The target was the zinc ribbon domain-containing protein, and the binder was a nanobody, numbered sequentially along the chain shown. No measured affinity lies behind any verdict here: structures and outcomes alike were computed.

Target sequence: MTESEAIEELKYDCNELGKAIPCDTSWAFSFENAYGMAMKALEKQIPKKPISIDYEKYIDIIDNAKFLRGTFWCPNCKRVVHSGSFCKDCGQKLDWENT

Starting nanobody: QVQLQESGGGLVQAGGSLRLSCAASGSDFSNSVMGWYRQAPGKEREFVAGILDSRIINYADSVKGRFTISRDNAKNTVYLQMNSLKPEDTAVYYCAVSKIIFDDYGYNFADVTRYWGQGTQVTVSS

Predicted structure:
Amino acid sequence: MTESEAIEELKYDCNELGKAIPCDTSWAFSFENAYGMAMKALEKQIPKKPISIDYEKYIDIIDNAKFLRGTFWCPNCKRVVHSGSFCKDCGQKLDWENT
Amino acid sequence: QVQLQESGGGLVQAGGSLRLSCAASGSDFSNSVMGWYRQAPGKEREFVAGILDSRIINYADSVKGRFTISRDNAKNTVYLQMNSLKPEDTAVYYCAVSKIIFDDYGYNFADVTRYWGQGTQVTVSS
Repeated sequence: MTESEAIEELKYDCNELGKAIPCDTSWAFSFENAYGMAMKALEKQIPKKPISIDYEKYIDIIDNAKFLRGTFWCPNCKRVVHSGSFCKDCGQKLDWENT
Repeated sequence: QVQLQESGGGLVQAGGSLRLSCAASGSDFSNSVMGWYRQAPGKEREFVAGILDSRIINYADSVKGRFTISRDNAKNTVYLQMNSLKPEDTAVYYCAVSKIIFDDYGYNFADVTRYWGQGTQVTVSS
């Protein structure tokens, strides 16, 4: 089972269970919140490619923009990333293949 | 409301040191380039130093080896440590923050919004 398949099964199960829980209870609110946190954590295990900037399109907007050449950015939190399998700021798994 | 508040300017003798600070507030600046520019009387404003993070730093050639830029993300503050100051470094120093905007899908760099401080005077006497 892939992470993407696990996510879709958890979304379905969470939705079906939510239909059985009265929406005005503190338990239903805590349940949805806990599942939401788990789903976000699992989604970050699906690798995403870092964003590269074509700085030449924007050189007139950012003074001295050439130091941004070759920078990569997390597709989830939009913070700069250097290396490693995960964004150190948000935990998103990164796919550096063909970068 | 984005606000940039500069401090640390003043009068110093040649060879001396100063440390400038710029505190930014009113937005999330984690994806921003923070930097310093300066303008001497009768001259155009010129780039001094810029920082994205500890690995991505740029200096103007005229200040390399003498000035050090750093930032503290918890305080949203950028610093400029100025050593071995020369009379030629006399200028108003401006903090600048360039916030990078990505497109709706987050795959491309879409725009930049730039904010400026009001400036702090640095005077280097011989």

In its modelled pose, the nanobody covered a target face with a greasy middle and charged edges. From CDR3, Phe102 lay against the target's Ile51, Trp73 and Lys78, Phe109 against Ile53, Tyr58 and Ile62, and Val112 against Ile61 and Ile62. CDR2 placed Leu52 on Trp73 and Val80, and Ile56 on Phe67, Thr71 and His82. CDR1 added Val33 on Phe67 and Ser30 at Arg79. At the rim, the binder's Asp53 hydrogen-bonded to His82 and its Arg114 formed a salt bridge with Asp63. This design was the first incumbent.

## Variant 1: G50W and V112F

The first variant enlarged two binder positions. Gly50, in CDR2, only grazed the target's Phe67, while Val112, in CDR3, sat on Ile61 and Ile62. The predicted effect was neutral, so the incumbent stayed. Trp50 now rested on Phe67, and Phe112 kept both isoleucines. The added bulk probably found little new surface to cover.

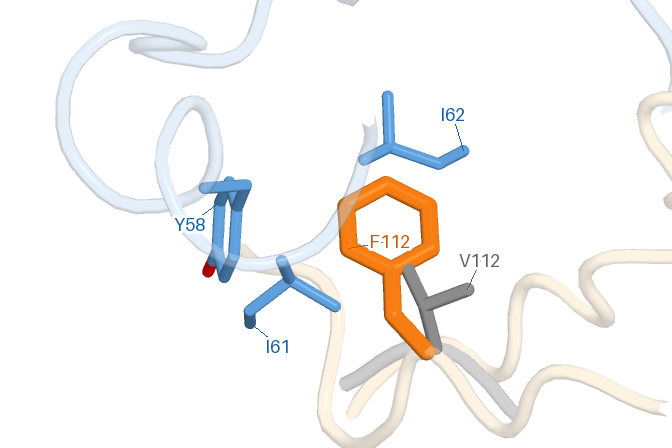
Close-up of V112F, old side chain gray and new one orange, with target residues Tyr58, Ile61 and Ile62 in blue. In every panel, a dashed line is a polar contact in that particular model; the discussion ignores those that don't recur across predictions.

## Variant 2: V33I and N108D

Val33, in CDR1, touched the target's Phe67; Asn108, in CDR3, had no lasting contact. With both mutations the variant was a better predicted binder, and it became the incumbent. Ile33 reached Ile62, Phe67 and Leu68, while Asp108 formed a salt bridge with Lys57 and a hydrogen bond with Tyr58. A larger greasy side chain and a new negative charge both suit these neighbors, though the two were not tested apart.

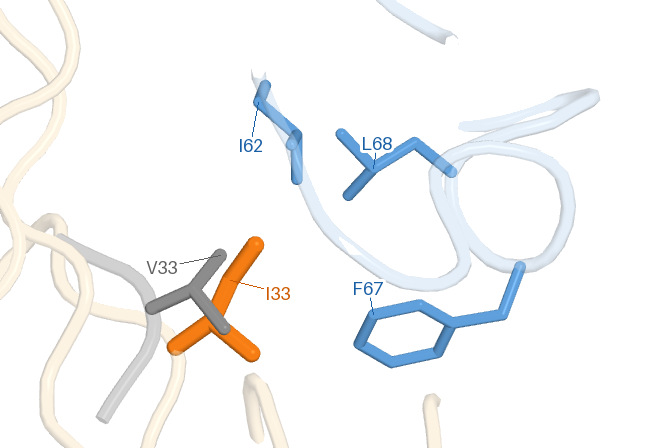
Close-up of V33I with target residues Ile62, Phe67 and Leu68.

## Variant 3: N31Y and T113I

Asn31, in CDR1, hydrogen-bonded through its side chain to the backbone of the target's Lys78. Thr113, in CDR3, made no steady contact. Together the mutations were predicted to destabilize the complex, and the incumbent was kept. The model gave no reliable placement for the variant, so contacts cannot explain the loss.

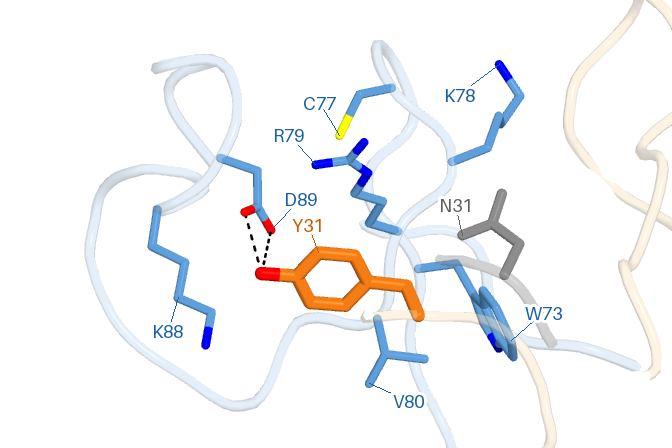
Close-up of N31Y with target residues Trp73, Cys77, Lys78, Arg79, Val80, Lys88 and Asp89.

## Variant 4: L52F and G106D

Leu52, in CDR2, lay on the target's Trp73 and Val80, and Gly106, in CDR3, brushed Ile51 and Lys78. This variant underperformed in silico and was dropped. Its pose was too uncertain to read. Phe52 may have been too bulky for the space leucine filled, but G106D could equally be at fault.

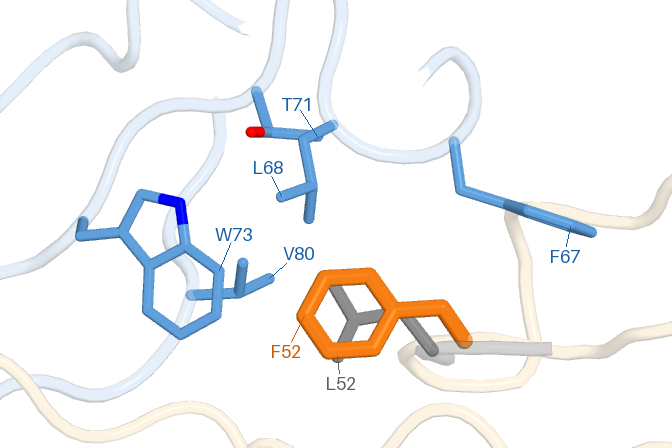
Close-up of L52F with target residues Phe67, Leu68, Thr71, Trp73 and Val80.

## Variant 5: N31Y, R55D and I101L

N31Y returned with two new partners. In the incumbent, Asn31 still held the backbone of the target's Lys78, Arg55 in CDR2 lay against His82, and Ile101 in CDR3 had no steady contact. The variant was expected to bind about as well as the incumbent, which stayed in place. Tyr31 spread over Ile51, Trp73 and Lys78, but the pose shifted and the binder's Phe102 lost Trp73 and Lys78. Contact gained by one aromatic ring was probably offset by contact lost from another.

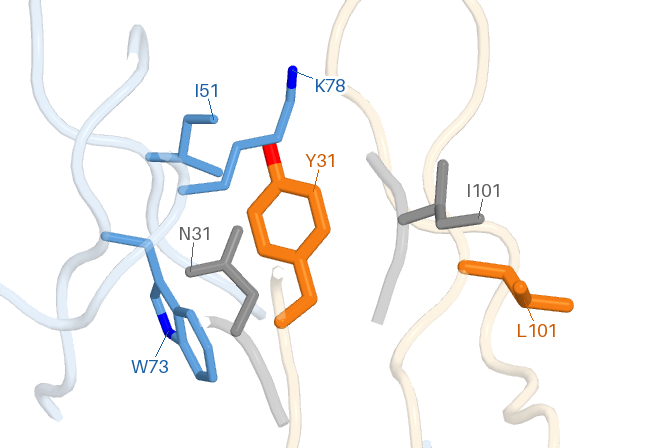
Close-up of N31Y and I101L, the old binder laid onto the new pose, with target residues Ile51, Trp73 and Lys78.

## Variant 6: N31D and F109Y

Asn31 kept its hydrogen bond to the target's Lys78 backbone, and Phe109, in CDR3, covered Ile53, Tyr58, Leu68 and Trp73. Changing both was predicted to stabilize the complex, and this variant became the incumbent. Asp31 now sat against Arg79, a sensible pairing of opposite charges. Tyr109 had no steady contact, while the binder's Ile100 picked up Tyr58 and Ile62. Salt bridges from Asp108 to Lys57 and from Arg114 to Asp63 disappeared, so the contacts only partly account for the gain.

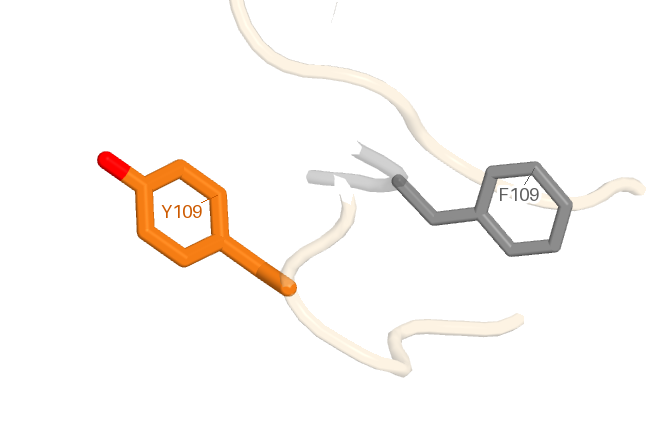
Close-up of F109Y, the old binder laid onto the new pose, with no target residue near enough to be drawn.

## Variant 7: D31E and I57S

Asp31 rested against the target's Arg79; Ile57, in CDR2, just reached Phe67. The predicted effect was strongly negative, and the incumbent held. Glu31 actually formed a salt bridge with Arg79, but Ser57 had no steady contact, and the binder's Ile33 lost Ile62. One extra charge pair evidently did not make up for the rest, and the contacts do not show why the drop was so large.

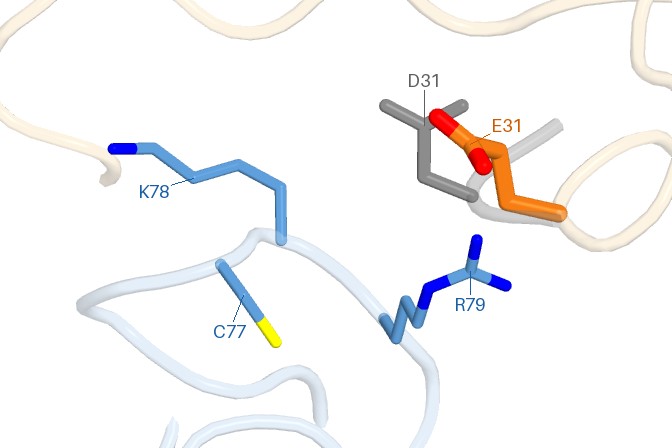
Close-up of D31E with target residues Cys77, Lys78 and Arg79.

## Variant 8: G50W and D53Y

Gly50 still only grazed the target's Phe67. Asp53, in CDR2, hydrogen-bonded to His82 and lay against Val80. This variant was a far poorer predicted binder and was set aside. No dependable pose came with it. D53Y removed a negative charge from beside His82 and Arg79, a plausible cost, although G50W was changed too.

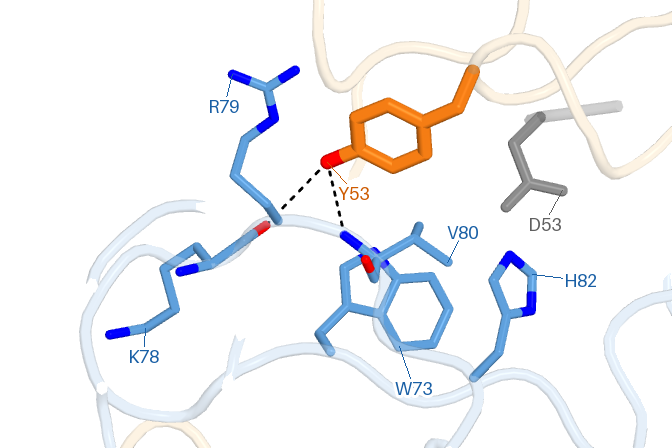
Close-up of D53Y with target residues Trp73, Lys78, Arg79, Val80 and His82.

## Variant 9: L52R and F102W

Leu52 covered the target's Trp73 and Val80; Phe102 covered Ile51, Ile53, Trp73 and Lys78. With both replaced, the complex was predicted to be less stable, and the incumbent remained. Arg52 kept its old contacts and added hydrogen bonds to Thr71 and the backbone of Phe72, whereas Trp102 lost Ile53. The pose also moved, costing the salt bridge between the binder's Asp28 and Arg79. The new polar contacts probably did not repay that disturbance.

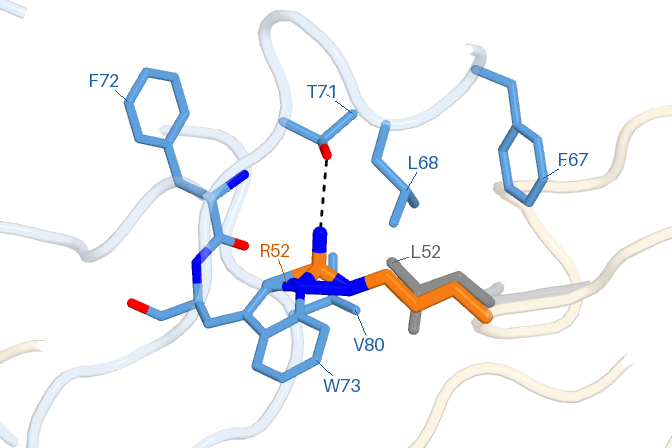
Close-up of L52R with target residues Phe67, Leu68, Thr71, Phe72, Trp73 and Val80.

## Variant 10: D31Y, R55D and T113I

Asp31 sat against the target's Arg79, Arg55 against His82, and Thr113 touched nothing steadily. The variant was expected to be a weaker binder, so nothing was carried forward. Tyr31 stayed on Arg79, but Asp55 found no steady partner, and both Ile33 and Ile100 of the binder lost Ile62. That shrinking of greasy contact is a likely part of the cost.

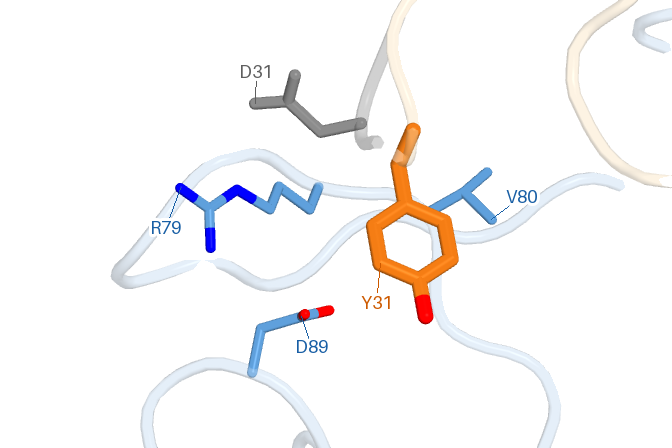
Close-up of D31Y, the old binder laid onto the new pose, with target residues Arg79, Val80 and Asp89.

## Variant 11: I33V, R55S and D108N

Here two positions went back to their starting residues while Arg55, which lay on the target's His82, became serine. Ile33 had covered Ile62, Phe67 and Leu68; Asp108 had touched Ile53 and hydrogen-bonded to Tyr58 and the backbone of Asp54. The variant underperformed in silico by a wide margin and was rejected. Its pose could not be trusted, but less greasy surface at 33 and a lost charge at 108 fit the result.

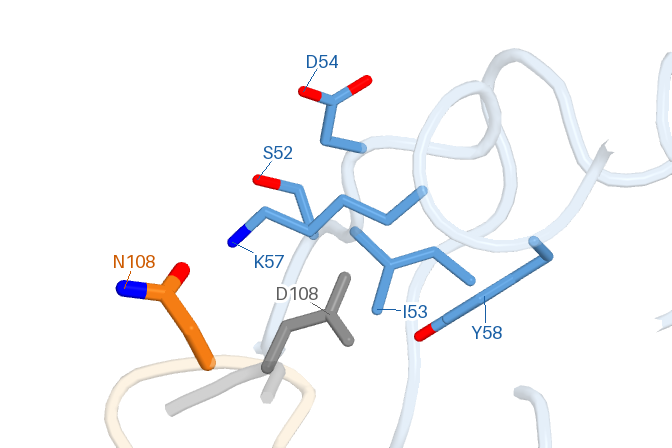
Close-up of D108N with target residues Ser52, Ile53, Asp54, Lys57 and Tyr58.

## Variant 12: S30P, G106N and D108E

Ser30 lay on the target's Arg79, Gly106 skimmed Ile51, and Asp108 held Ile53, Tyr58 and the backbone of Asp54. This combination was a poorer predicted binder, and the incumbent stayed. Pro30 kept Arg79, but Glu108 merely grazed Tyr58. The longer acid apparently could not reproduce aspartate's contacts, though the other mutations may have contributed.

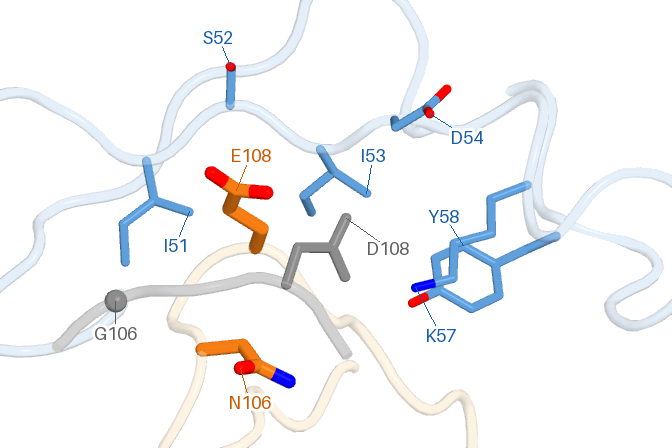
Close-up of D108E and G106N with target residues Ile51, Ser52, Ile53, Asp54, Lys57 and Tyr58.

## Variant 13: D31Y, S54G and R55D

D31Y and R55D came back, now with S54G. Asp31 and Arg55 still lay on the target's Arg79 and His82, and Ser54, in CDR2, had no steady contact. The variant was predicted to be a far stronger binder and became the incumbent. Tyr31 covered Ile51, Trp73 and Lys78, while Asp55 hydrogen-bonded to His82. Nearby, the binder's Asp28 and Asp53 formed salt bridges with Lys78 and Arg79. Aromatic cover beside acids suits this greasy, positively charged edge, but the share owed to each mutation is unknown.

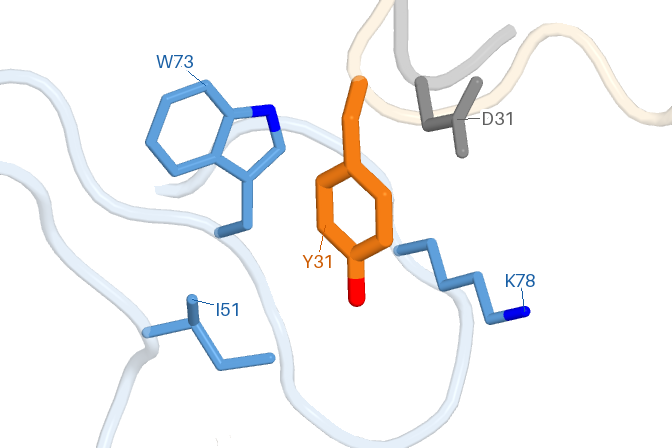
Close-up of D31Y, the old binder laid onto the new pose, with target residues Ile51, Trp73 and Lys78.

## Variant 14: Y105D and D108I

Tyr105, in CDR3, had no steady contact; Asp108 touched the target's Ile53 and hydrogen-bonded to Tyr58. The predicted effect was strongly negative, and neither mutation was kept. Ile108 stayed on Tyr58 but could offer only its backbone for a hydrogen bond. The pose shifted, and the binder's Asp28 lost its salt bridge with Lys78. Losing the polar side chain at 108 probably hurt.

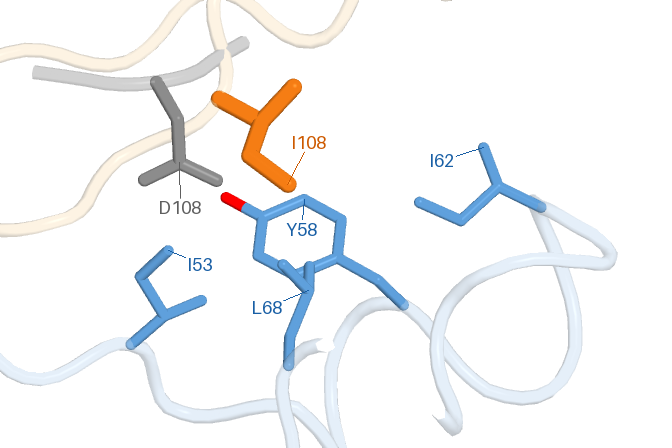
Close-up of D108I, the old binder laid onto the new pose, with target residues Ile53, Tyr58, Ile62 and Leu68.

## Variant 15: D53L and I56T

Asp53 held the target's Arg79 by a salt bridge and the backbone of Val80 by a hydrogen bond. Ile56, in CDR2, covered Phe67, Thr71, Val80 and His82. Replacing both was predicted to destabilize the complex severely, so the incumbent stood. The new pose was unreliable, but leucine cannot form the salt bridge, and threonine offers less greasy surface.

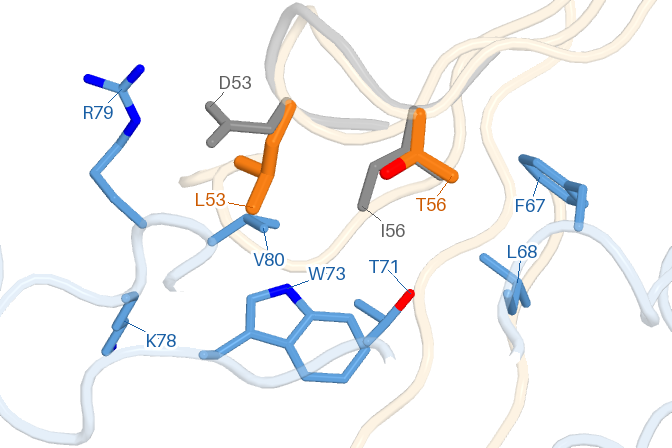
Close-up of I56T and D53L, the variant laid onto the earlier design's pose, with target residues Phe67, Leu68, Thr71, Trp73, Lys78, Arg79 and Val80.

## Variant 16: I56Y, F102N and D111L

Ile56 made the same four contacts, Phe102 covered the target's Ile51, Ile53 and Trp73, and Asp111, in CDR3, skimmed Tyr58 and Ile61. The variant was expected to be a much weaker binder and was discarded. No clear pose emerged. Putting polar asparagine where phenylalanine met three greasy residues is one plausible cause among three mutations.

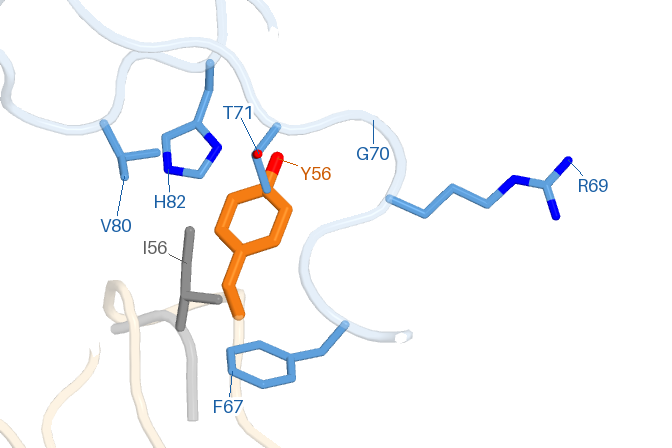
Close-up of I56Y with target residues Phe67, Arg69, Gly70, Thr71, Val80 and His82.

## Variant 17: D55P, I57A and F102M

Asp55 hydrogen-bonded to the target's His82, Ile57 grazed Phe67, and Phe102 covered Ile51, Ile53 and Trp73. In silico the variant underperformed the incumbent, which was retained. Pro55 lost His82, Ala57 still grazed Phe67, and Met102 lost Trp73. Losing a polar contact and an aromatic one fits the decline, without showing which mattered more.

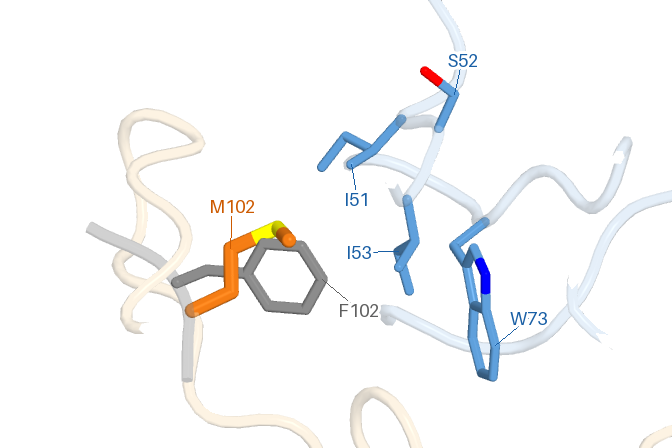
Close-up of F102M with target residues Ile51, Ser52, Ile53 and Trp73.

## Variant 18: Y31W and L52Y

Tyr31 covered the target's Ile51, Trp73 and Lys78, and Leu52 lay on Trp73 and Val80. The pair made a far poorer predicted binder, leaving the incumbent unchanged. The model settled on no credible pose. Two larger rings near Trp73 may have crowded the site, but the contacts cannot confirm it.

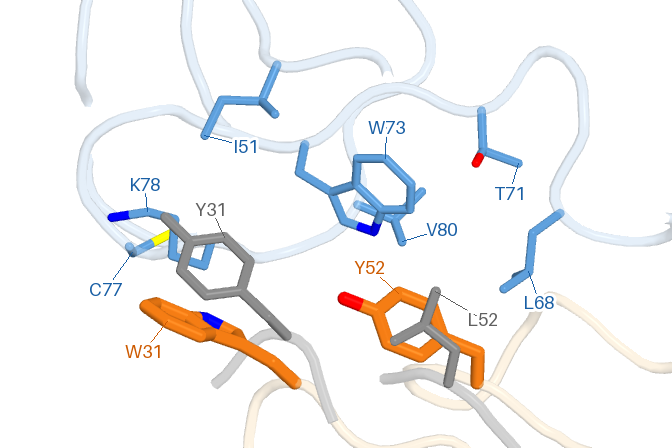
Close-up of L52Y and Y31W with target residues Ile51, Leu68, Thr71, Trp73, Cys77, Lys78 and Val80.

## The final design and what this target wants

The overall best was the variant with D31Y, S54G and R55D. Relative to the start it carried N31Y, V33I, S54G, R55D, N108D and F109Y, and it was predicted to bind far more strongly. Its modelled interface earned moderate confidence.

Final nanobody: QVQLQESGGGLVQAGGSLRLSCAASGSDFSYSIMGWYRQAPGKEREFVAGILDGDIINYADSVKGRFTISRDNAKNTVYLQMNSLKPEDTAVYYCAVSKIIFDDYGYDYADVTRYWGQGTQVTVSS

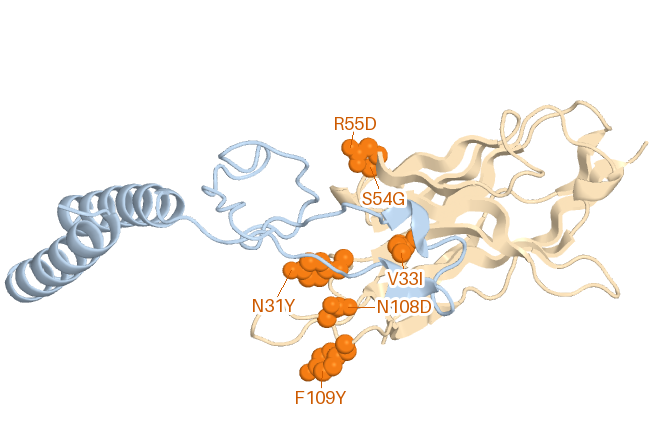
The whole final complex, target pale blue and binder pale orange, with side chains that differ from the start as orange spheres.

The predictions favored a greasy center framed by acids. Binder positions 33, 52, 56 and 102 carried the center, facing the target's Ile51, Ile53, Ile62, Phe67, Leu68, Trp73 and Val80. Isoleucine at 33, leucine at 52, isoleucine at 56 and phenylalanine at 102 were the best residues seen there. Every replacement tried at 52, 56 or 102 lost ground, always alongside another mutation.

Around that center, aspartate at 53 suited Arg79, and aspartate at 108 suited Tyr58; asparagine, glutamate and isoleucine at 108 all appeared in losing variants. Position 31 depended on its company. Tyrosine there with aspartate at 55 fared far better beside S54G and worse beside T113I, so neither residue is a guaranteed gain.

The predictions advise against removing the acids at 53 and 108, putting polar or oversized side chains into the center, or judging a mutation by one new contact: D31E gained a salt bridge in a variant that fell far behind.